The starting design was an antibody Fv modelled against the D-alanyl carrier protein from Viridibacillus. Its structure and every binding outcome described here came from prediction, and nothing was measured.

Target: MEKQKVYELLAEVCQEDVVVEQPDIDLFEEGLLDSFGIITFLVEVEEKFGISVSITEFTREEWNTPNRIAEQLAERV

Starting design: VH: EVQLQQSGAELVKPGASVKLSCTASGFTINKHAIHWVKQRPEQGLEWIGRIYPKLGYIKYDPKFQGKATITADTSSNAAYLQLSSLTSEDTAVYFCARAHPFFDYWGQGTLVTVSS VL: DIVLTQSPASLAVSLGQRATISCRASESPLSGLTNKAHWYQQKPGQPPKLLIYRTSNLASGIPTRFSGSGSRTDFTLTINPVEADDVATYYCQQFSMWPWAFGGGTKLEIK

Predicted complex (target, then binder):
């Protein structure tokens, strides 16, 4: 799993280039990712990467930055 | 009511610098990116750069690197645009706008006129 | 660099008719489902005002005669019916991984 592709997808979902520039930014504290964005992202992750993640698995505690999201997805390859 | 209040018009000489202000009310700039946009007379919108005031992340269009300096003061709830080494090409209206992620609120604009 | 091309650059429309403005990006997005367009109206002497966000959502206070559609790189703003108050320049914005950019604008006039 290439982290850069995950960052770019997140930036498109959030419509914010800072997501690629600062992969340790907290997406929830900074208001960059809301429930609609999470759902959109998980749909795109399954379509593009073949990885199925339920919304209940997507937690703020473990999925709060682009880098941590990429790590979580890499574990599910 | 969400507002972005910009400083008044500036008449300046070539070679000088000017600092424009953009003060937010009805929201805190800590939660949003503040962008600066240039519009020359009868021209389109030209993105200059943006700042995340809380985190201090700043990005410029390469055309404005060295010309523009964007700063913010979270205690005053304001963002600033400084333009240096002014020329006639800098004569324009300068807007600040709030984004997250689309530009939902715009300041009224500040006219900068550079004349000899 | 991404280029946003709006067409037409200007149009004159009779009151009560339909106006259609297109916005096309020069580069494809990573995902067409996530790419959205935002539209702004600017009347002379005023700042731009948000009309439509995320392709089809009306901003607060915008009448339903404004609508947006499209996907991927191709998006459309429709005004139907056109009213006198709609004389303005319209700008599009699409997100890309490269510099923030606006379309070149479309000037709407009443004939």
């Amino acid at each position: 799993m290439e982290k850069q592709k995950v960052y770019e997808l997140l930036a498109e979902v959030c419509q914010e280039d800072v997501v690629v520039e600062q992969p340790d930014i907290d997406l929830f504290e900074e208001g960059l990712l809301d429930s609609f964005g999470i759902i959109t992202f998980l749909v795109e992750v399954e379509e593009k990467f073949g990885i199925s993640v339920s919304i209940t698995e997507f937690t703020r505690e473990e999925w709060n930055t682009p880098n941590r999201i990429a790590e979580q997805l890499a574990e599910r390859v | 009511e969400v507002q972005l209040q910009q400083s008044g018009a500036e008449l300046v000489k070539p070679g000088a610098s000017v600092k424009l202000s953009c003060t937010a009310s009805g929201f805190t700039i800590n939660k949003h990116a503040i962008h600066w946009v240039k519009q020359r007379p009868e021209q389109g919108l030209e993105w200059i750069g943006r700042i995340y005031p809380k985190l201090g992340y700043i990005k410029y269009d390469p055309k404005f690197q060295g010309k523009a300096t964007i700063t913010a003061d979270t205690s005053s709830n304001a963002a600033y645009l400084q333009l240096s080494s002014l020329t006639s090409e800098d004569t324009a209206v300068y807007f600040c706008a709030r984004a997250h992620p689309f530009f939902d609120y715009w300041g009224q604009g500040t006219l900068v006129t550079v004349s000899s | 660099d991404i280029v946003l091309t709006q067409s037409p650059a200007s149009l004159a429309v009779s009151l009560g008719q339909r106006a259609t403005i297109s916005c096309r990006a020069s580069e494809s997005p990573l995902s067409g489902l996530t790419n959205k367009a935002h539209w702004y109206q600017q009347k002379p002497g005023q700042p731009p005002k948000l009309l439509i966000y995320r392709t089809s959502n009306l901003a607060s206070g915008i009448p339903t005669r404004f609508s947006g559609s499209g996907s991927r790189t191709d998006f459309t703003l429709t005004i139907n019916p056109v009213e006198a108050d709609d004389v303005a320049t319209y700008y599009c914005q699409q997100f890309s991984m490269w510099p923030w950019a606006f379309g070149g604008g479309t000037k709407l006039e009443i004939k």

Numbering is sequential along each chain, not by an antibody scheme. Binder residues are marked VH or VL, and unmarked residues belong to the target.

The Fv sat on an acidic, largely helical face. In CDR-H2, VH R50 and VH K59 formed salt bridges with D17 and E21, and VH K54 with E30, while VH Y52, VH L55 and VH Y57 covered V18, Q22 and I25. CDR-H3 lay over Q15, E16, G31 and L32. CDR-L1 gathered around E12 and reached across to E44 and K48, and CDR-L3 ran along the stretch from E8 to V20.

The first variant carried VL G32->S, and the model expected its binding to be essentially unaltered. Neither glycine nor serine at this CDR-L1 position kept a steady contact with the target, so the new hydroxyl apparently had no partner. CDR-H2 picked up contacts with E16 and Q22, but these brought no evident benefit, and the starting design remained the running best.

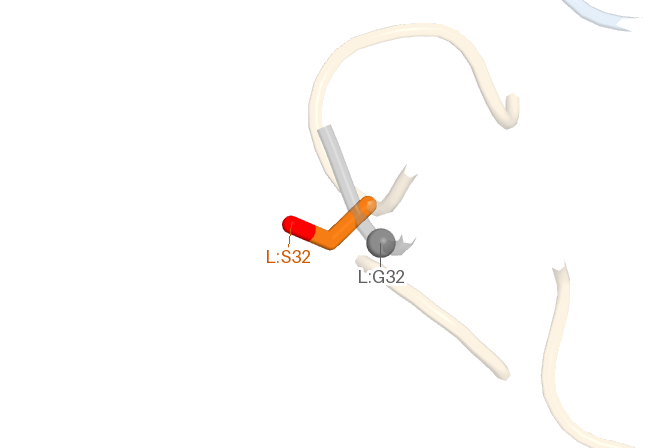
VL G32->S, with no target residue near enough to draw; close-ups show the old side chain in gray, the new one in orange and target residues in blue. The close-ups each come from a single predicted structure, whose polar contacts are dashed; the text counts only contacts that most of the models share.

With VL T34->I installed, the Fv was predicted to be a roughly equivalent binder. The CDR-L1 threonine had hydrogen-bonded to E12 and rested against E12 and V13. Isoleucine gave up that bond, kept the packing and extended it to E44. A backbone hydrogen bond from VL L30 to E12 also disappeared, while VH Y57 gained one to Q22. The extra nonpolar contact may have just offset the polar losses. The substitution was not kept.

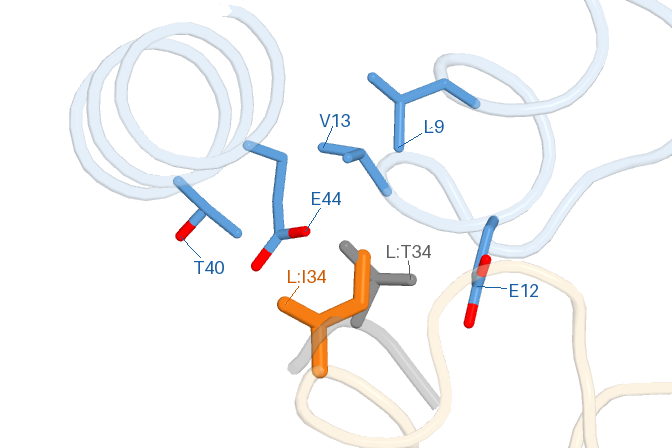
VL T34->I beside target residues L9, E12, V13, T40 and E44.

Predicted affinity improved when VL L30->Y, VL T34->I and VL F95->Y were made together. VL L30 had touched E8, L9 and E12, with backbone hydrogen bonds to E12 and K48, whereas the tyrosine lay along E8, A11 and E12. VL I34 again traded the threonine's hydrogen bond for packing, this time reaching T40 as well as E44. In CDR-L3, VL Y95 kept the phenylalanine's contacts with A11, E12, Q15 and E16 but not D17. Elsewhere, VH R50 gained a salt bridge to E16 and VH K54 lost its bridge to E30.

Aromatic rings can lie over a helix and cover the aliphatic stems of its glutamates, which may have helped here. No single substitution could take the credit, however, and isoleucine alone had made little difference. All three were carried forward in the new running best.

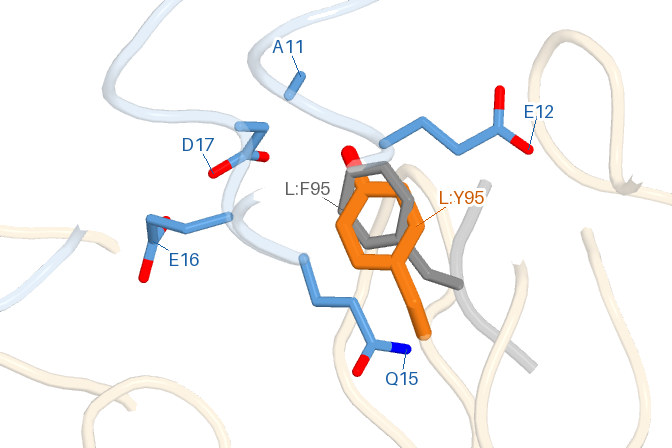
VL F95->Y beside target residues A11, E12, Q15, E16 and D17.

Relative to that running best, VL Y30->V appeared in the model to disfavor complex formation. Where tyrosine had spanned E8, A11 and E12, valine reached only E12, and VL G32 lost a backbone hydrogen bond to the same glutamate. A new salt bridge from VH K54 to E29 did not make up the difference. The short, branched side chain was probably too small to cover this part of the helix, and tyrosine stayed.

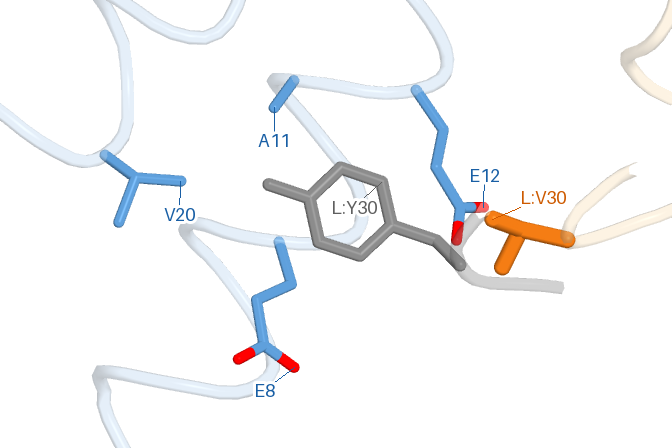
VL Y30->V beside target residues E8, A11, E12 and V20.

The predicted change for VH Y57->L was a large decrease in binding. In the running best, this CDR-H2 tyrosine had hydrogen-bonded to Q22 and packed against Q22 and I25. The variant could not be placed on the target with confidence, so its contacts were unknown. Leucine has neither the hydroxyl nor the flat ring, and either loss could have mattered. It was discarded.

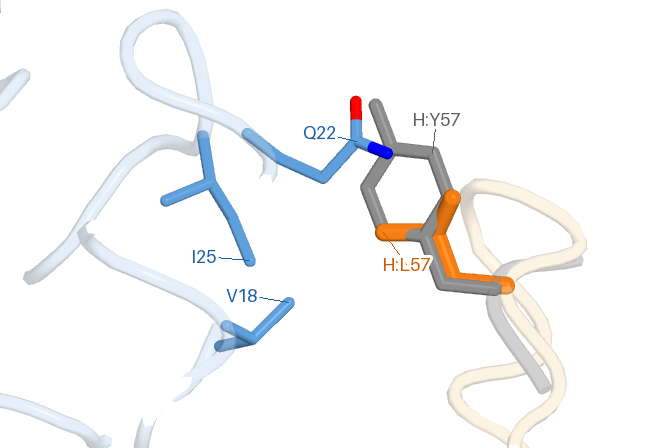
VH Y57->L laid onto the earlier design's pose, with target residues V18, Q22 and I25.

Modelled binding held with VH I34->M. Neither residue at this CDR-H1 position made lasting contact with the target. The side chain here usually points into the core of the domain, where one hydrophobic residue can often stand in for another. The running best was unchanged.

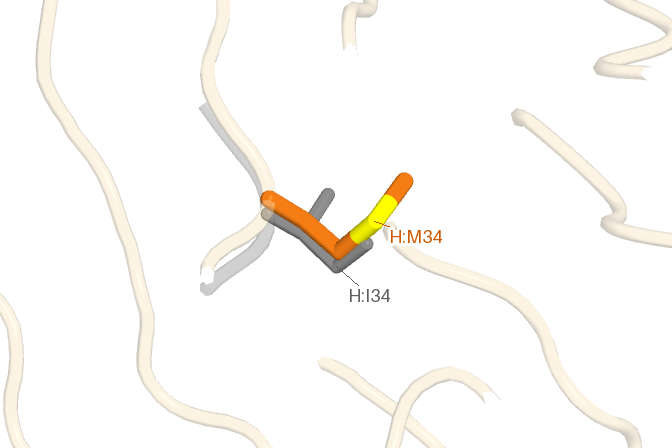
VH I34->M, with no target residue close enough to be drawn.

Given VH A33->I, VH P101->N and VL K36->F together, the model expected greatly diminished binding. VH A33 had made no steady contact, VH P101 in CDR-H3 had rested on Q15, and VL K36 in CDR-L1 had bonded to Q15 through the backbone while lying against the target's F36. No reliable pose emerged for the variant. Added bulk at VH 33 or the loss of proline's restraint on CDR-H3 could have disturbed the loops, but this variant could not separate the three effects. The set was not adopted.

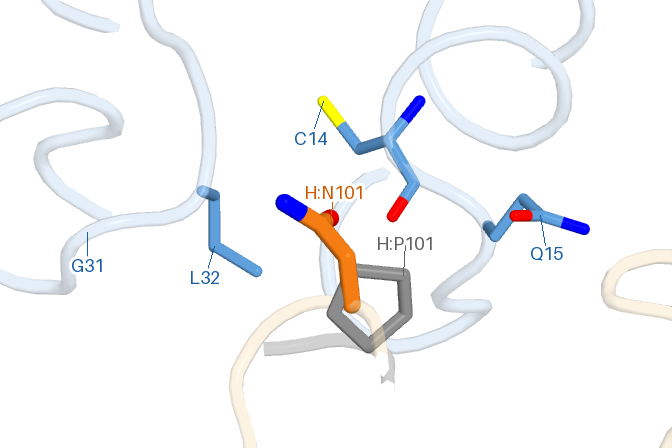
VH P101->N laid onto the earlier design's pose, with target residues C14, Q15, G31 and L32.

With VL Y30->R installed, the Fv was predicted to be a far inferior binder. The tyrosine's packing on E8, A11 and E12 gave way to a complex too uncertain to interpret. Arginine might seem a natural partner for two glutamates, but exposed salt bridges compete with water, and a flexible charged chain is a poor cover for alanine. Taken with the valine result, this suggested that the site favored a broad, uncharged surface. Tyrosine was retained.

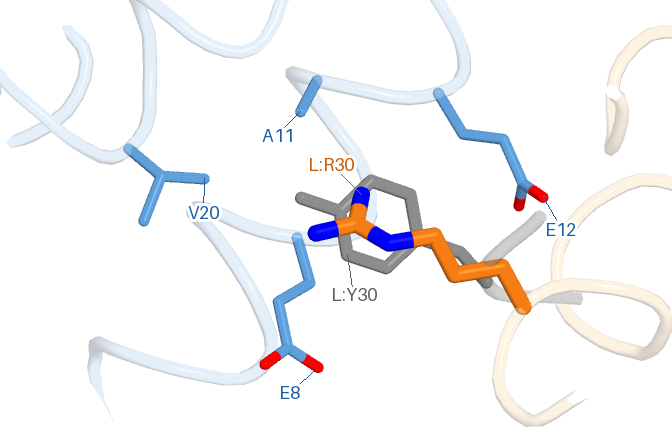
VL Y30->R beside target residues E8, A11, E12 and V20.

Computed affinity after VL W98->G was about unchanged. The CDR-L3 tryptophan had only grazed D17, and glycine did the same. The pose shifted, however: VH R50 exchanged its salt bridge with E16 for one with E21, VH Y52 gained hydrogen bonds to D17 while leaving E30, and VH L55 came off I25. The large ring seemed to contribute little directly, and the neighboring acids apparently offered CDR-H2 a comparable alternative arrangement. The substitution was not carried forward.

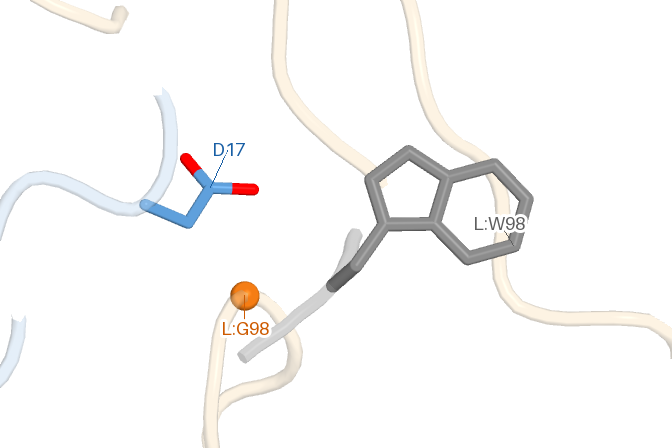
VL W98->G beside target residue D17.

In the model, VH N30->R seemed strongly to disfavor complex formation. The CDR-H1 asparagine had just brushed E30, and arginine found no stable partner at all. The only other loss was the packing of VH Y52 on E30, so the contacts did not explain a drop of this size. The running best kept its asparagine.

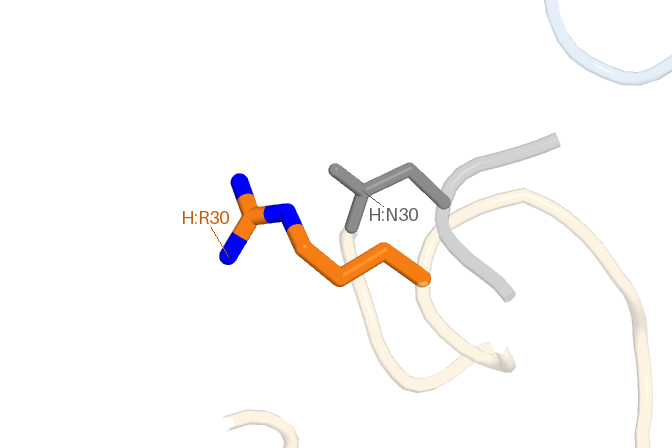
VH N30->R, with no target residue close enough to be drawn.

The predicted change for VL K36->F on its own was a large increase in binding. Phenylalanine preserved the lysine's backbone hydrogen bond to Q15 and its contact with the target's F36, and added packing on Q15. Nearby, VL L33 gained contact with K48 and VL I34 with L9. The lysine had formed no salt bridge, so an aromatic ring was probably a better neighbor for the target's phenylalanine and may have seated CDR-L1 more closely. This variant became the running best. It also suggested that the earlier triple containing VL K36->F had suffered from one or both VH substitutions, or from the combination.

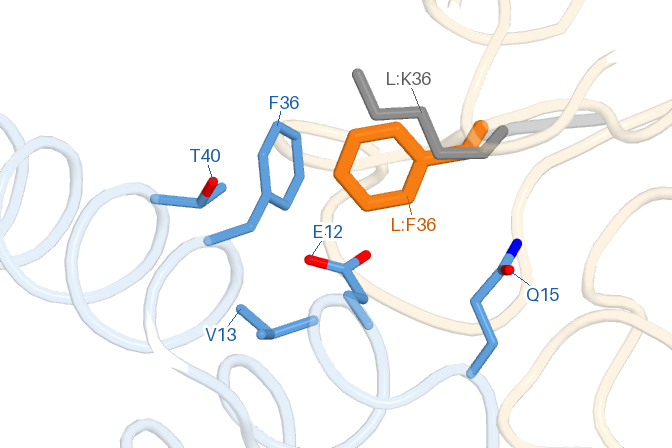
VL K36->F beside target residues E12, V13, Q15, F36 and T40.

Modelled binding worsened sharply with the reversion VL I34->T. Isoleucine had filled a patch formed by L9, E12, V13, T40 and E44. Threonine recovered its hydrogen bond to E12 and made a backbone bond to Q15, but packed only on E12 and V13. VL S31 and VL G32 each lost a hydrogen bond to E12, and VL Y30 came away from A11.

The same exchange, run in the other direction, had been neutral in the starting design. Isoleucine's value therefore appeared to depend on its surroundings, perhaps because the aromatic residues added since then positioned the loop so that it could reach farther into the patch. Isoleucine stayed.

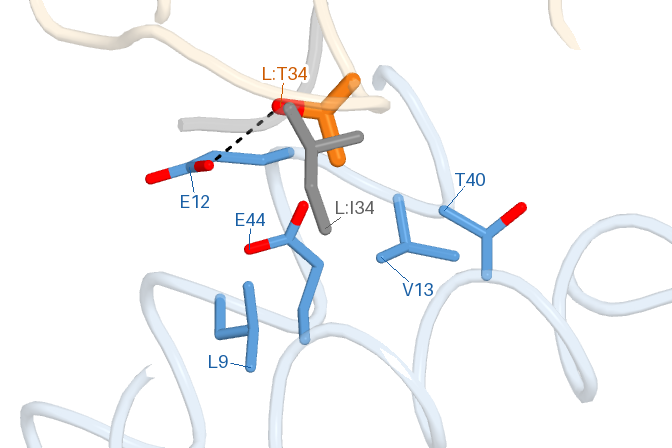
VL I34->T beside target residues L9, E12, V13, T40 and E44.

Given VH R50->K, VH H100->W and VL Y30->E, the model expected much weaker binding. VH R50 had formed a salt bridge with E16, VH H100 had lain on G31 and L32, and VL Y30 had covered E8, A11 and E12. The variant had no dependable pose. Glutamate beside E8 and E12 would be expected to repel them, in keeping with the other losses on replacing that tyrosine. Lysine's shorter reach or tryptophan's bulk could also have contributed. None of the three was kept.

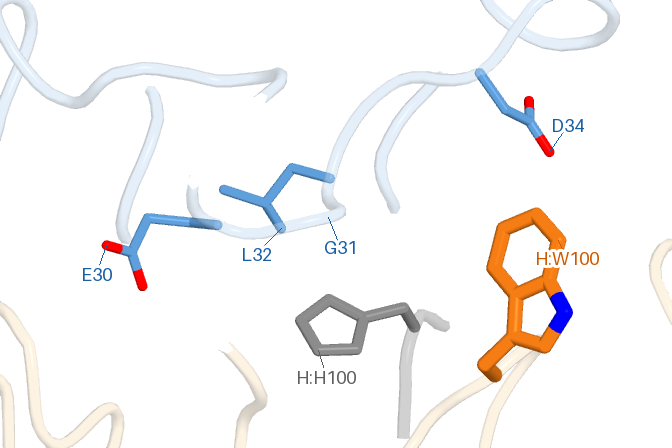
VH H100->W laid onto the earlier design's pose, with target residues E30, G31, L32 and D34.

With VH K54->E, VH H100->Y and VL F36->H installed, the Fv was predicted to be a much poorer binder. The model could not settle on a placement for it. VH K54 had only skirted E29 and E30, but glutamate there would bring like charges together. Tyrosine might have crowded the G31 and L32 loop where VH H100 had rested, and histidine offered a smaller, more polar ring than VL F36 had presented to Q15 and the target's F36. These possibilities could not be told apart, and the running best stood.

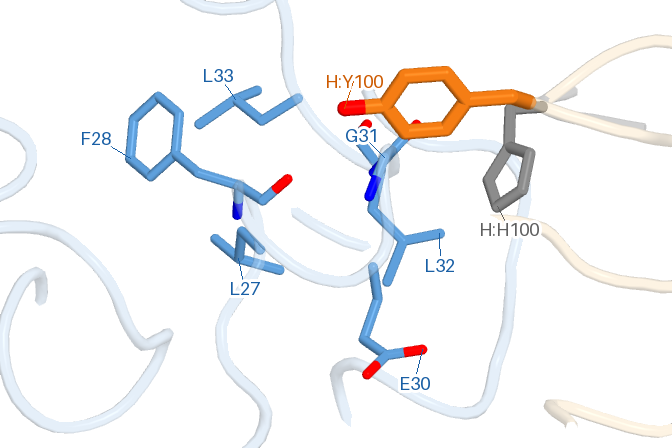
VH H100->Y laid onto the earlier design's pose, with target residues L27, F28, E30, G31, L32 and L33.

Predicted affinity after VH Y57->L, VH K59->Q and VL S31->P was greatly reduced. VH Y57 had covered V18, Q22 and I25 and hydrogen-bonded to Q22. VH K59 had bridged D17 and E21, and VL S31 had bonded to E12 through both backbone and side chain. Again no trustworthy pose was found. Glutamine lacks the charge for a salt bridge, and proline has no hydrogen-bond donor. Leucine at VH 57 had already caused a large drop alone, though, so the cost of the other two remained unknown. The variant was set aside.

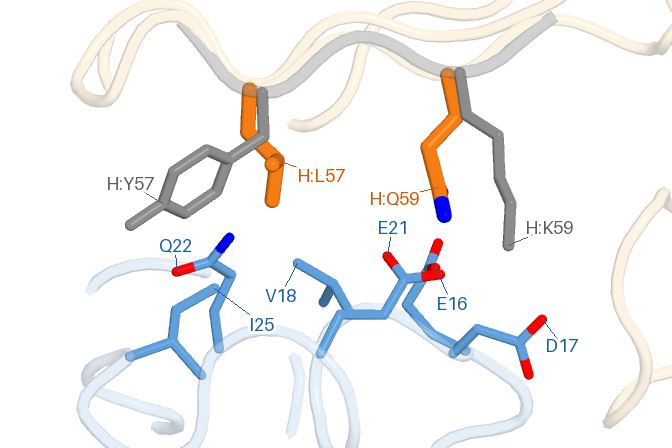
VH Y57->L and VH K59->Q laid onto the earlier design's pose, with target residues E16, D17, V18, E21, Q22 and I25.

The best design overall carried VL L30->Y, VL T34->I, VL K36->F and VL F95->Y, with VH unchanged. It had a confidently modelled interface and was predicted to bind far better than the start.

Final design: VH: EVQLQQSGAELVKPGASVKLSCTASGFTINKHAIHWVKQRPEQGLEWIGRIYPKLGYIKYDPKFQGKATITADTSSNAAYLQLSSLTSEDTAVYFCARAHPFFDYWGQGTLVTVSS VL: DIVLTQSPASLAVSLGQRATISCRASESPYSGLINFAHWYQQKPGQPPKLLIYRTSNLASGIPTRFSGSGSRTDFTLTINPVEADDVATYYCQQYSMWPWAFGGGTKLEIK

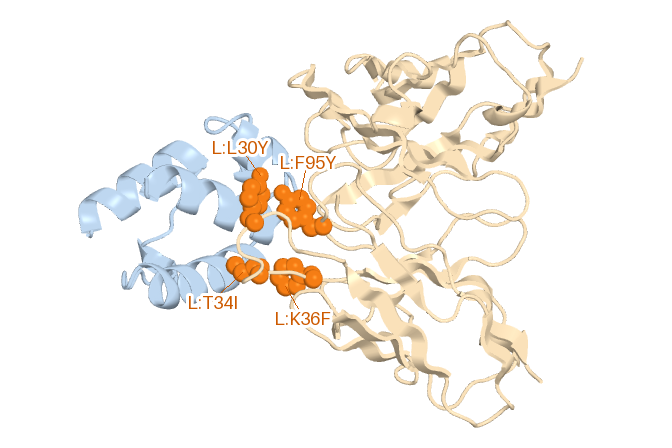
The whole final complex, with the target in pale blue, the binder in pale orange and side chains that differ from the start as orange spheres.

On this target, the predictions favored close, uncharged packing from CDR-L1 despite the acidic surface. The clearest preferences were for phenylalanine at VL 36 against Q15 and the target's F36, tyrosine at VL 30 over E8, A11 and E12, and, with those in place, isoleucine at VL 34 against L9, V13, T40 and E44. VH 57 likewise favored tyrosine, whose ring and hydroxyl served V18, Q22 and I25.

Other contacts in the favored design were never tested singly. These included the positive charges of VH R50 and VH K59 at E16, D17 and E21, the hydrogen bonds from VL S31 to E12 and from VL N35 and VL H38 to Q15, and the salt bridge from VL R54 to D34. VL Y95 lay along A11 to D17 and VH H100 on G31 and L32. The predictions argued against smaller side chains at VL 30, VL 34 and VH 57, and against adding arginine merely because a glutamate was near, as at VL 30 and VH 30. Acids facing the target's acids and larger rings at VH 100 deserved caution too, although they appeared only in combinations.